Researcher: The target is a hemerythrin domain-containing protein from a Geodermatophilaceae bacterium.

Target sequence: MASSVVTVIKDQHREVDKLVKQVEEEKGDVAAALQKIHDMLKPHHEAEEDFVYPTIKKVEPETDEEIKDGAAEHDQIMGLLDELLNQEPGGPGFDGTVAAFAAELRHHFEEEEADLLPELQENLSRPELEDMGERFVKATTG

Starting minibinder: DVDDFRDFFDNMRRSLRKFRKEIPGLVKKLIDGGMDPDFIYSIAYRMVVRFFRRQKYRLRRLLRKIRRRR

Co-folded model of the target and the binder:
């Protein structure tokens, strides 16, 4: 019972968002939560850029600009996250940087889920979605 | 067809209402967090650009689907 790549990506978005909420609420080891967010997001974004986004562009070439925007948003998000990893929790500007990071990340997740991932649903067969999901899990949990 | 455009504008109106509430809330957090004005401007600017870019993309998607049904 393999999961669709759409389900896998959405599930990973929810997992990351739980950690972001932990950081926003300053619960537990905030530095460890930030590191885990980074360790989850890096392979997640890389897999999206390696084979998910290229597939969306292939099945619907008119998404070229939206795919480029999505990849640029990955860079923006990772830049804010790298900044957070170099700051002291509770130090000057930390709370503001967290707020900016969370806003950018959540808007990116929402846009991807609402505007890009449906192109896969509409154009790939169930077996193709499941094969891609298996590949995504392997790329992001190894 | 006319219903598709009505749905598009209804969705855009709901998104705008949410967006209008979200921006001041975020800006207040950034001010309270001691962020400098240039940083606050850059975040707000990116949110505004993103909102309109998203509406543009969704309209183009709607028009693409209409064109292909002919």
């Amino acid at each position: 019972m393999a999961s669709s790549v759409v389900t896998v990506i959405k599930d990973q978005h929810r997992e990351v968002d739980k950690l972001v909420k932990q950081v926003e609420e300053e619960k537990g080891d905030v530095a460890a939560a930030l590191q885990k967010i980074h360790d989850m997001l890096k392979p997640h974004h890389e897999a999206e850029e390696d084979f998910v986004y290229p597939t969306i562009k292939k099945v619907e070439p008119e998404t070229d600009e939206e795919i480029k925007d999505g990849a640029a948003e990955h860079d923006q998000i990772m830049g804010l996250l790298d900044e957070l990893l170099n700051q002291e929790p509770g130090g000057p500007g930390f709370d503001g940087t967290v707020a900016a990071f969370a806003a950018e990340l959540r808007h990116h997740f929402e846009e991807e889920e609402a505007d890009l991932l449906p192109e896969l649903q509409e154009n790939l067969s169930r077996p193709e979605l499941e094969d891609m999901g298996e590949r995504f899990v392997k790329a992001t949990t190894g | 067809d006319v219903d598709d455009f009505r749905d598009f504008f209804d969705n855009m109106r709901r998104s705008l209402r949410k967006f209008r509430k979200e921006i001041p809330g975020l800006v207040k957090k950034l001010i309270d967090g001691g962020m400098d004005p240039d940083f606050i401007y850059s975040i707000a600017y990116r949110m505004v650009v993103r909102f309109f870019r998203r509406q543009k993309y969704r309209l183009r998607r709607l028009l693409r689907k209409i064109r292909r049904r002919r």

Modeller: All structures and binding outcomes here are computed predictions, not measurements.

Researcher: The first design makes Glu22Val and Leu26Met in the binder's first helix. Glu22 hydrogen-bonds to and rests against target His107, while Leu26 lies on target Ala99 and Ala103. What happens?

Modeller: Predicted binding is much weaker, so the starting design stays. Val22 makes no lasting target contact, and Met26 only grazes Ala103. Losing the hydrogen bond, the leucine's fit against the alanines, or both could explain it.

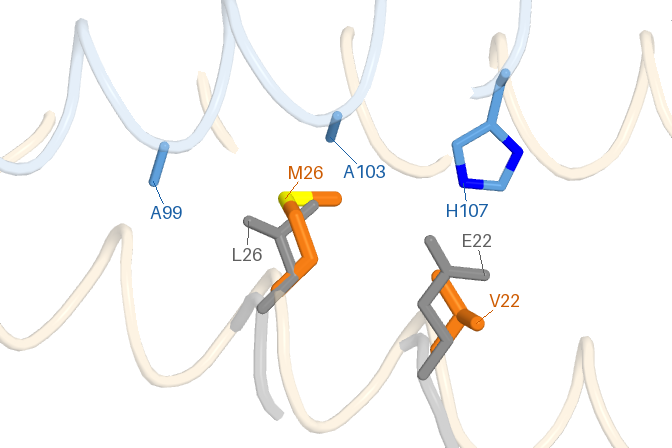
Glu22Val and Leu26Met near target Ala99, Ala103 and His107, with old side chains gray, new ones orange and target residues blue. The close-ups each come from a single predicted structure, whose polar contacts are dashed; a bond that most other predictions lack is treated as absent in the text.

Researcher: What about Leu30Arg and Met35Gln? Leu30, in the first helix, touches target Gly96, and Met35, in the loop, covers target Gly93 and Gly96.

Modeller: The pair is predicted to destabilize the complex greatly and is dropped. Arg30 hydrogen-bonds to the target backbone at Gly96, and Gln35 to Thr97 and the Gly93 backbone. However, binder Phe39 loses target Leu80, and binder Met47 loses target His107. The new polar contacts may not repay the disturbed packing.

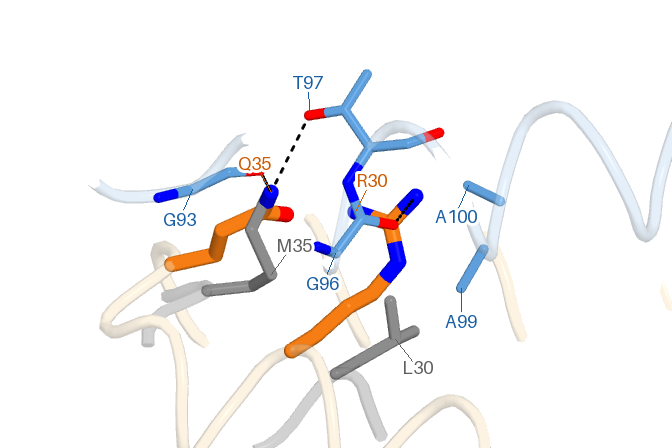
Leu30Arg and Met35Gln beside target Gly93, Gly96, Thr97 and Ala100.

Researcher: Arg53, in the binder's second helix, leans on target Asp69 and forms salt bridges with it and Glu73. How does Arg53Lys fare?

Modeller: It is predicted to be helpful, making this the best design so far. Lys53 pairs with target Glu65 and Asp69. Binder Leu30 also gains target Ala100, and binder Arg60 hydrogen-bonds to the backbone of target Glu62. Lysine keeps the charge this acidic patch suits, and its smaller tip may let the binder settle better.

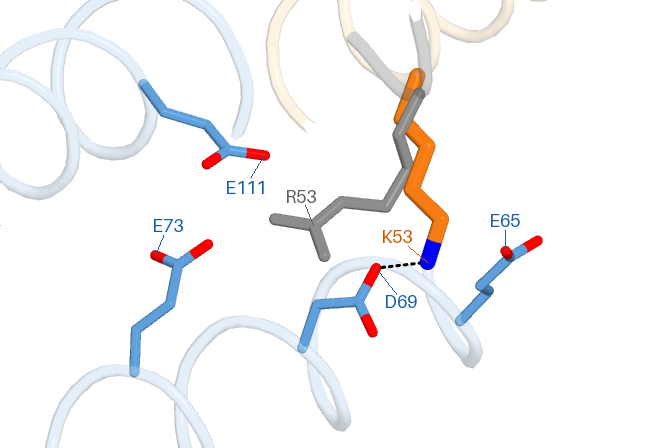
Arg53Lys among target Glu65, Asp69 and Glu73.

Researcher: Its neighbor Arg54 touches target Glu111 and forms a salt bridge with target Asp115. What does Arg54Gln do?

Modeller: Predicted binding is about the same, and the edit is not kept. Gln54 still touches Glu111 and now hydrogen-bonds to Asp115, suggesting that a neutral polar side chain can serve here.

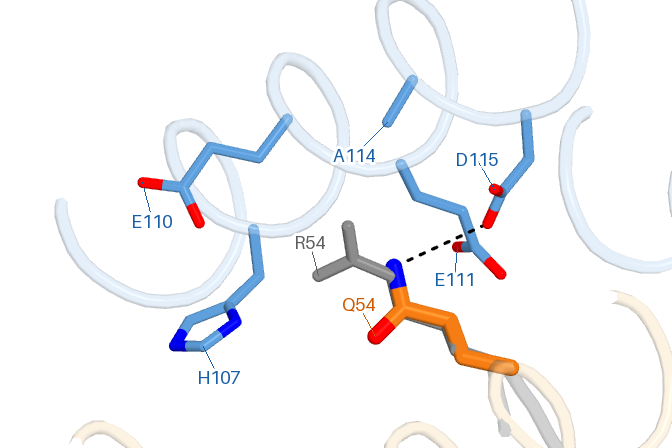
Arg54Gln near target Glu111 and Asp115.

Researcher: And Arg54Trp with Arg68Val? Arg54 has those same partners, and Arg68, near the binder's end, forms a salt bridge with target Glu60.

Modeller: Together they are predicted to be harmful, so both arginines stay. Trp54 spreads over target Glu66, Glu111, Asp115 and Leu116, but Val68 has no stable partner, and binder Lys53 loses target Glu65. The lost salt bridges may outweigh the added packing.

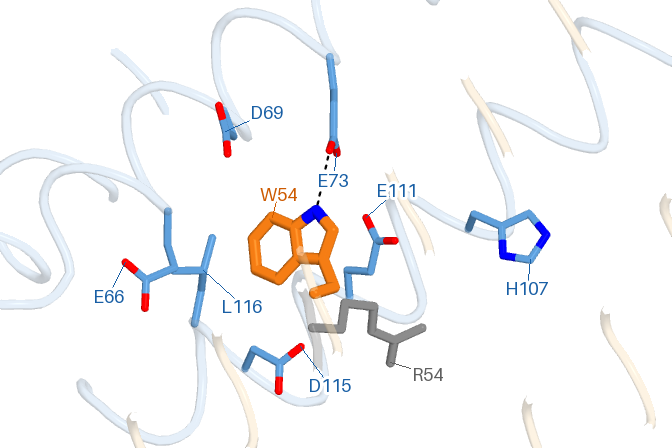
Arg54Trp among target Glu66, Glu111, Asp115 and Leu116.

Researcher: Next come Glu22Lys and Arg50Lys. Glu22 hydrogen-bonds to target His107. Arg50, in the second helix, touches that histidine and pairs with target Glu73 and Glu104.

Modeller: Predicted binding is weaker, and neither edit is retained. Lys22 trades the histidine for a salt bridge with target Glu110. Lys50 touches Glu73 and His107 but forms no salt bridge, despite keeping the charge. Either change could be responsible.

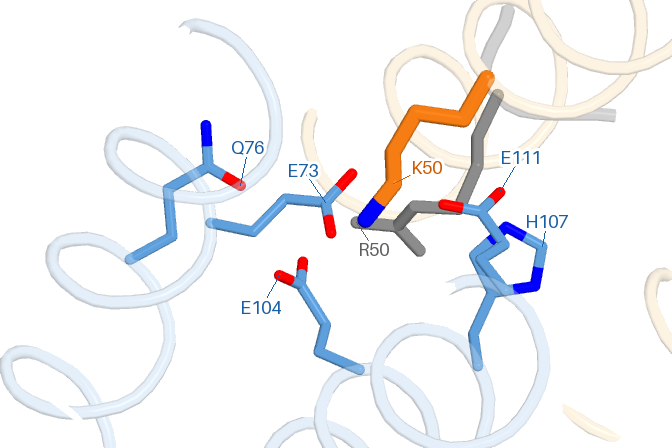
Arg50Lys near target Glu73, Glu104 and His107.

Researcher: What of Met47Leu and Arg61Lys, both in the second helix? Met47 rests on target His107, and Arg61 forms salt bridges with target Glu119 and Glu122.

Modeller: They are predicted to stabilize the complex, and both join Lys53 in the best design so far. Each new residue keeps the old partners. Binder Phe19 now reaches His107, while binder Arg50 shifts from that histidine to target Glu111. The less flexible leucine may organize this region better, though its effect cannot be separated from the lysine's.

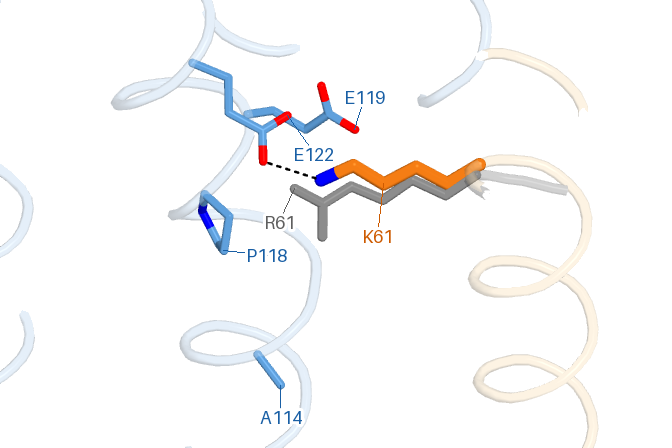
Arg61Lys beside target Glu119 and Glu122.

Researcher: Now Gly33Ser and Asp38Ala. Gly33, late in the first helix, only brushes target Gly93 and Gly96. Asp38, in the second, has no lasting target contact.

Modeller: Predicted binding is stronger, so both enter the best design so far. Ser33 hydrogen-bonds to the backbone of Gly96, and binder Leu47 gains contact with target Glu104. Ala38 stays off the target. The hydrogen bond may help, but so might alanine, which favors helices and removes a negative charge from a binder facing an acidic surface.

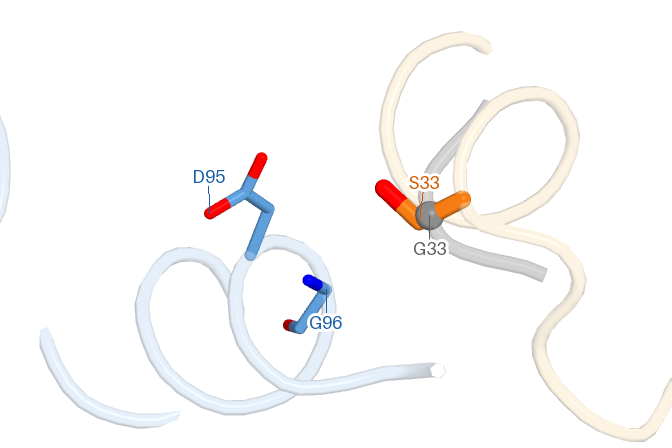
Gly33Ser next to target Asp95 and Gly96.

Researcher: How about Leu30Ile with Arg54Gln? At this point Leu30 touches target Gly96, and Arg54 pairs with target Glu73 and Glu111.

Modeller: The combination is predicted to be harmful and is set aside. Ile30 still touches Gly96, but binder Met35 no longer does. Gln54 hydrogen-bonds to target Glu110 and Asp115. Since Arg54Gln alone is neutral in an earlier design, suspicion falls on isoleucine, whose branch near the backbone may disturb the fit.

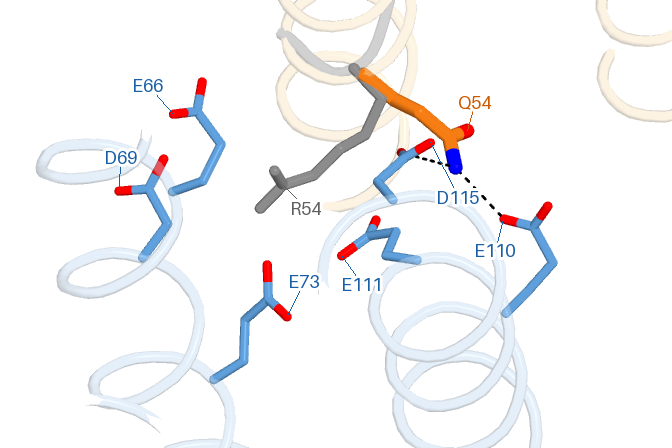
Arg54Gln among target Glu73, Glu110, Glu111 and Asp115.

Researcher: Suppose Leu30Ile, at that same Gly96 contact, comes with Arg50Ser. Arg50 now forms salt bridges with target Glu73, Glu104 and Glu111.

Modeller: That design has far weaker predicted binding and is discarded. Ser50 hydrogen-bonds to target Glu73 and His107, but the salt bridges vanish, and binder Met35 again loses Gly96. Disturbing both regions at once may be what costs so much.

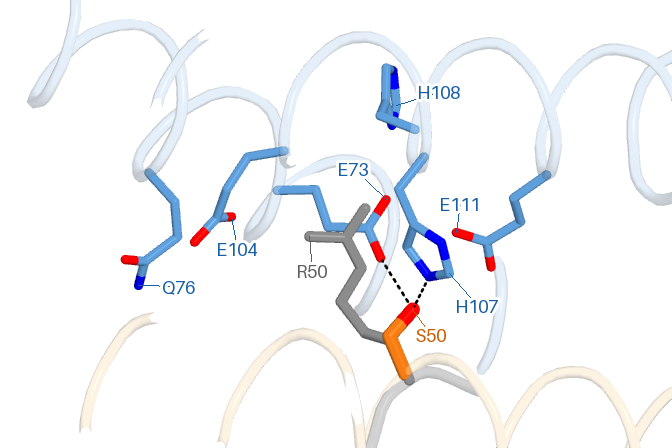
Arg50Ser near target Glu73, Glu104, His107 and Glu111.

Researcher: What if Arg54Gln is paired with Met35Asn? Met35 lies over target Gly93 and Gly96, and Arg54 bridges to target Glu73 and Glu111.

Modeller: The edits are predicted to be harmless but bring no gain, so neither is adopted. Asn35 keeps both glycine contacts and hydrogen-bonds to target Thr97 and the Gly93 backbone. Gln54 again bonds to target Glu110 and Asp115. These gains may offset the lost salt bridges and some lost packing along the binder's first helix.

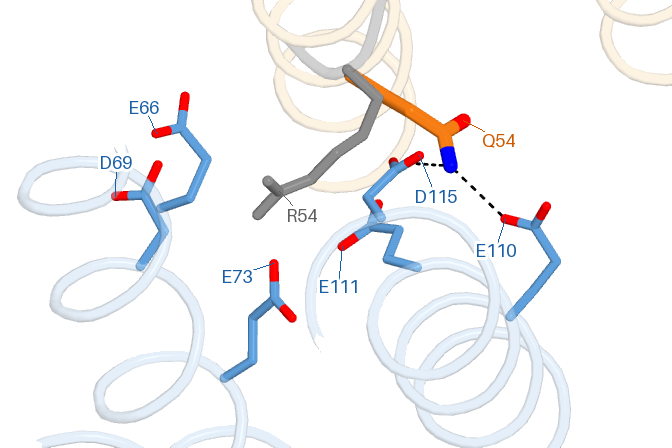
Arg54Gln with target Glu73, Glu110, Glu111 and Asp115.

Researcher: Consider Tyr41Phe and Arg60Lys in the second helix. Tyr41 has no regular target partner. Arg60 pairs with target Glu66 and hydrogen-bonds to the backbone of target Glu62.

Modeller: Predicted binding hardly changes, and the best design so far stands. Phe41 also stays off the target, and Lys60 reproduces the arginine's contacts, so either positive side chain seems adequate.

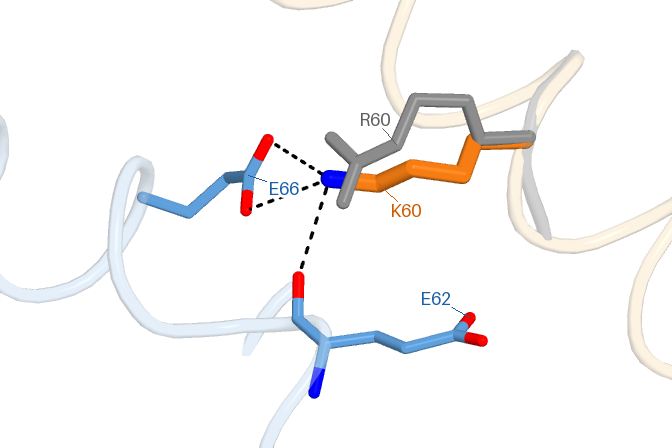
Arg60Lys beside target Glu62 and Glu66.

Researcher: And Met35Asn with Arg60Lys, replacing the methionine over the target glycines and the arginine at target Glu62 and Glu66?

Modeller: This is predicted to be neutral and is not carried forward. Lys60 keeps those partners, and Asn35 repeats its hydrogen bonds. Binder Ile43 gains target Leu80, while binder Leu26 and Lys65 lose target Ala103 and Glu122, respectively. It looks like an even trade.

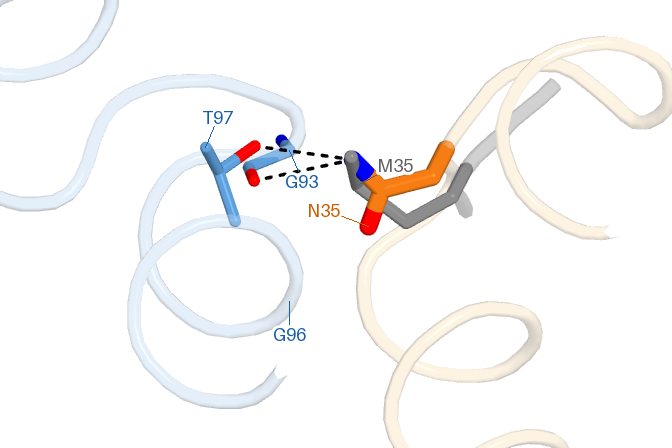
Met35Asn near target Gly93, Gly96 and Thr97.

Researcher: Another design combines that loop edit, Met35Asn, with Arg50Ser, where the arginine meets target Glu73, Glu104 and Glu111. What follows?

Modeller: Predicted binding stays about level, and neither edit is kept. Ser50 hydrogen-bonds to Glu73 and Glu111, and Asn35 bonds as before. Arg50 is therefore replaceable in this setting. Asn35 may compensate, or Ile30 may account for much of the earlier loss with serine; the contacts do not settle it.

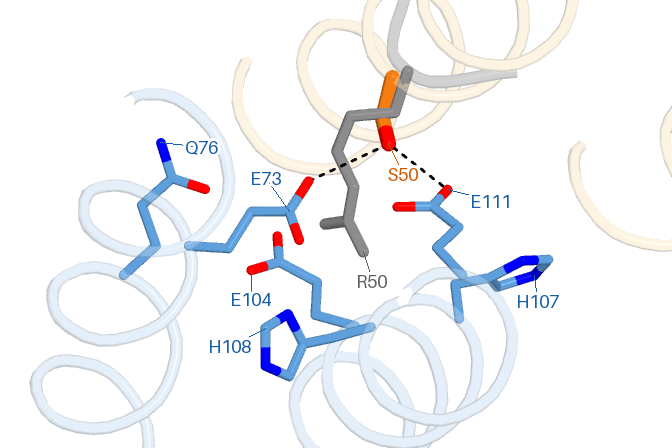
Arg50Ser among target Glu73, Glu104 and Glu111.

Researcher: What about Leu47Met and Tyr57Asn? Leu47 touches target Glu104 and His107. Tyr57, further along the second helix, lies against target Glu66 and Asp115 and hydrogen-bonds to target Glu119 and the Asp115 backbone.

Modeller: They are predicted to be very harmful and are dropped. Met47 only skims His107, and Asn57 holds on to Glu66 alone. Asparagine seems too short to span the target helices as tyrosine does, although the return to methionine may contribute.

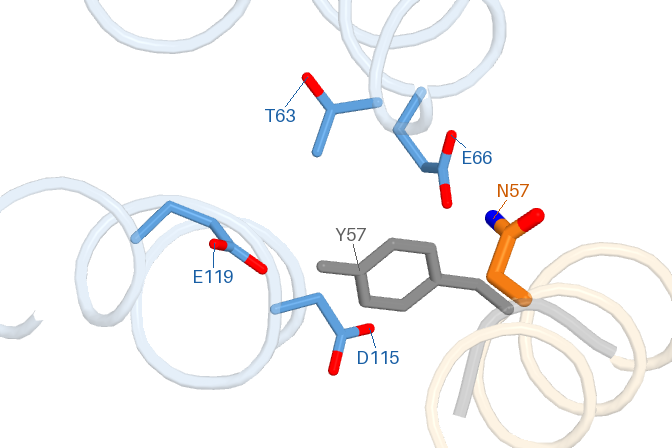
Tyr57Asn near target Glu66, Asp115 and Glu119.

Researcher: How do Arg50Glu and Lys53Arg fare? Arg50 sits among the target glutamates, and Lys53 pairs with target Asp69.

Modeller: The pair is predicted to destabilize the complex, so neither stays. Glu50 puts a negative charge near target Glu73 and Glu104, while Arg53 bridges to Asp69 and Glu73. Repulsion is a likely cause, but this design also undoes the favorable Arg53Lys edit.

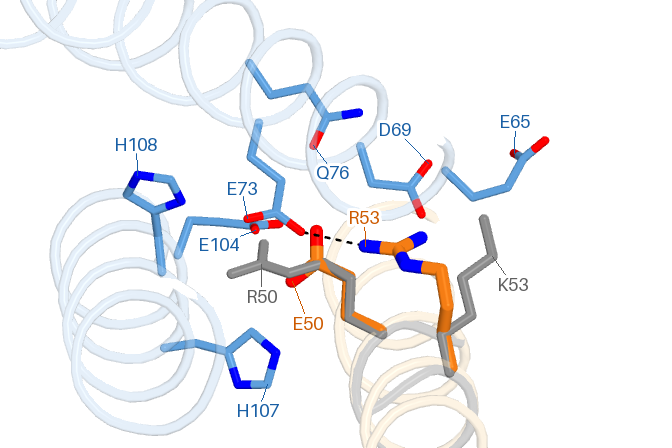
Arg50Glu and Lys53Arg beside target Asp69, Glu73 and Glu104.

Researcher: Take Arg54Asn with Arg68Leu. Arg54 has its salt bridges to target Glu73 and Glu111, and Arg68 to target Glu60.

Modeller: Weaker binding is predicted, and both arginines remain. Asn54 touches Glu111 and hydrogen-bonds to target Asp115, much like the tolerated glutamine, whereas Leu68 finds no lasting partner. That hints at the lost Glu60 bridge, though binder Tyr57 also loses its bond to the Asp115 backbone.

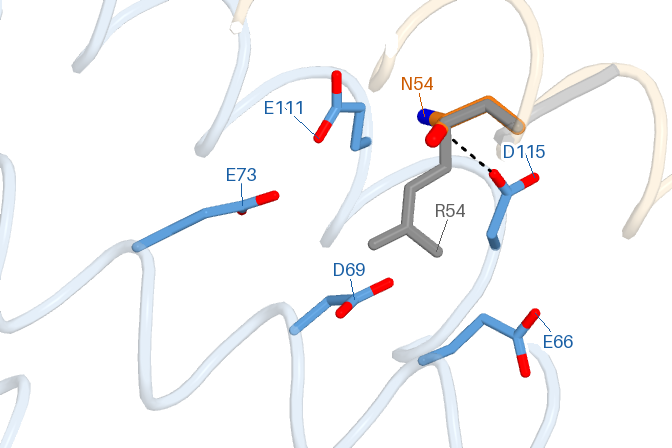
Arg54Asn near target Glu73, Glu111 and Asp115.

Researcher: And Tyr57Arg with Arg68His? Tyr57 spans target Glu66, Asp115 and Glu119, while Arg68 pairs with target Glu60.

Modeller: Predicted binding is much weaker, so the edits are rejected. Arg57 forms salt bridges with Glu66 and Glu119 but loses Asp115, and His68 makes no persistent contact. Added charge apparently cannot make up for losing both the aromatic ring and the Glu60 bridge.

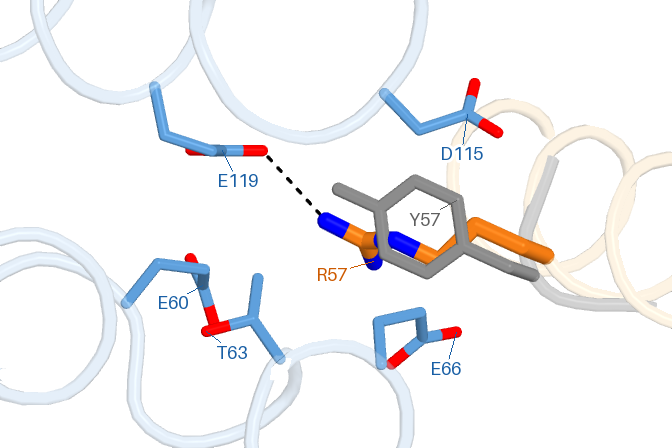
Tyr57Arg among target Glu66, Asp115 and Glu119.

Researcher: Which design is best overall?

Modeller: The one carrying Gly33Ser, Asp38Ala, Met47Leu, Arg53Lys and Arg61Lys. Its predicted binding is much stronger than the starting design's, and its interface is modelled with confidence.

Final sequence: DVDDFRDFFDNMRRSLRKFRKEIPGLVKKLIDSGMDPAFIYSIAYRLVVRFFKRQKYRLRKLLRKIRRRR

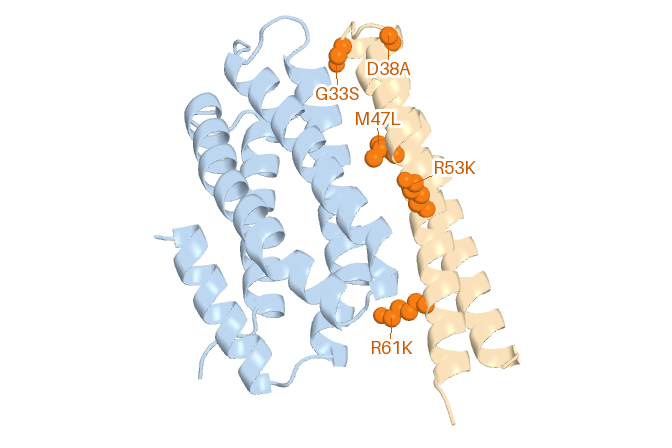
The final complex, with the target pale blue, the binder pale orange and side chains that differ from the start as orange spheres.

Researcher: What does this target want from a binder?

Modeller: The predictions favor a positively charged second helix along the target's acidic surface, with binder Arg46, Arg50, Lys53, Arg54, Arg58, Arg60, Lys61, Arg64, Lys65, Arg67 and Arg68 forming salt bridges. Lysine is preferred to arginine at 53, the only gain traced to a single edit. Position 60 accepts either, and 54 tolerates glutamine.

They also favor close packing. Binder Leu26, Leu30, Phe39 and Ile43 cover the target's glycine- and alanine-rich patch, with Ser33 bonding to its backbone and methionine or asparagine at 35. Binder Phe19, Glu22 and Leu47 gather around target His107, and binder Tyr57 supplies a ring that both packs and hydrogen-bonds.

The predictions discourage a negative charge at binder position 50, isoleucine or arginine at 30, and the tested replacements of Glu22, Leu26, Tyr57 and Arg68. These warnings all come from paired edits, so individual blame is uncertain. New polar contacts are worth judging against the packing and salt bridges they displace.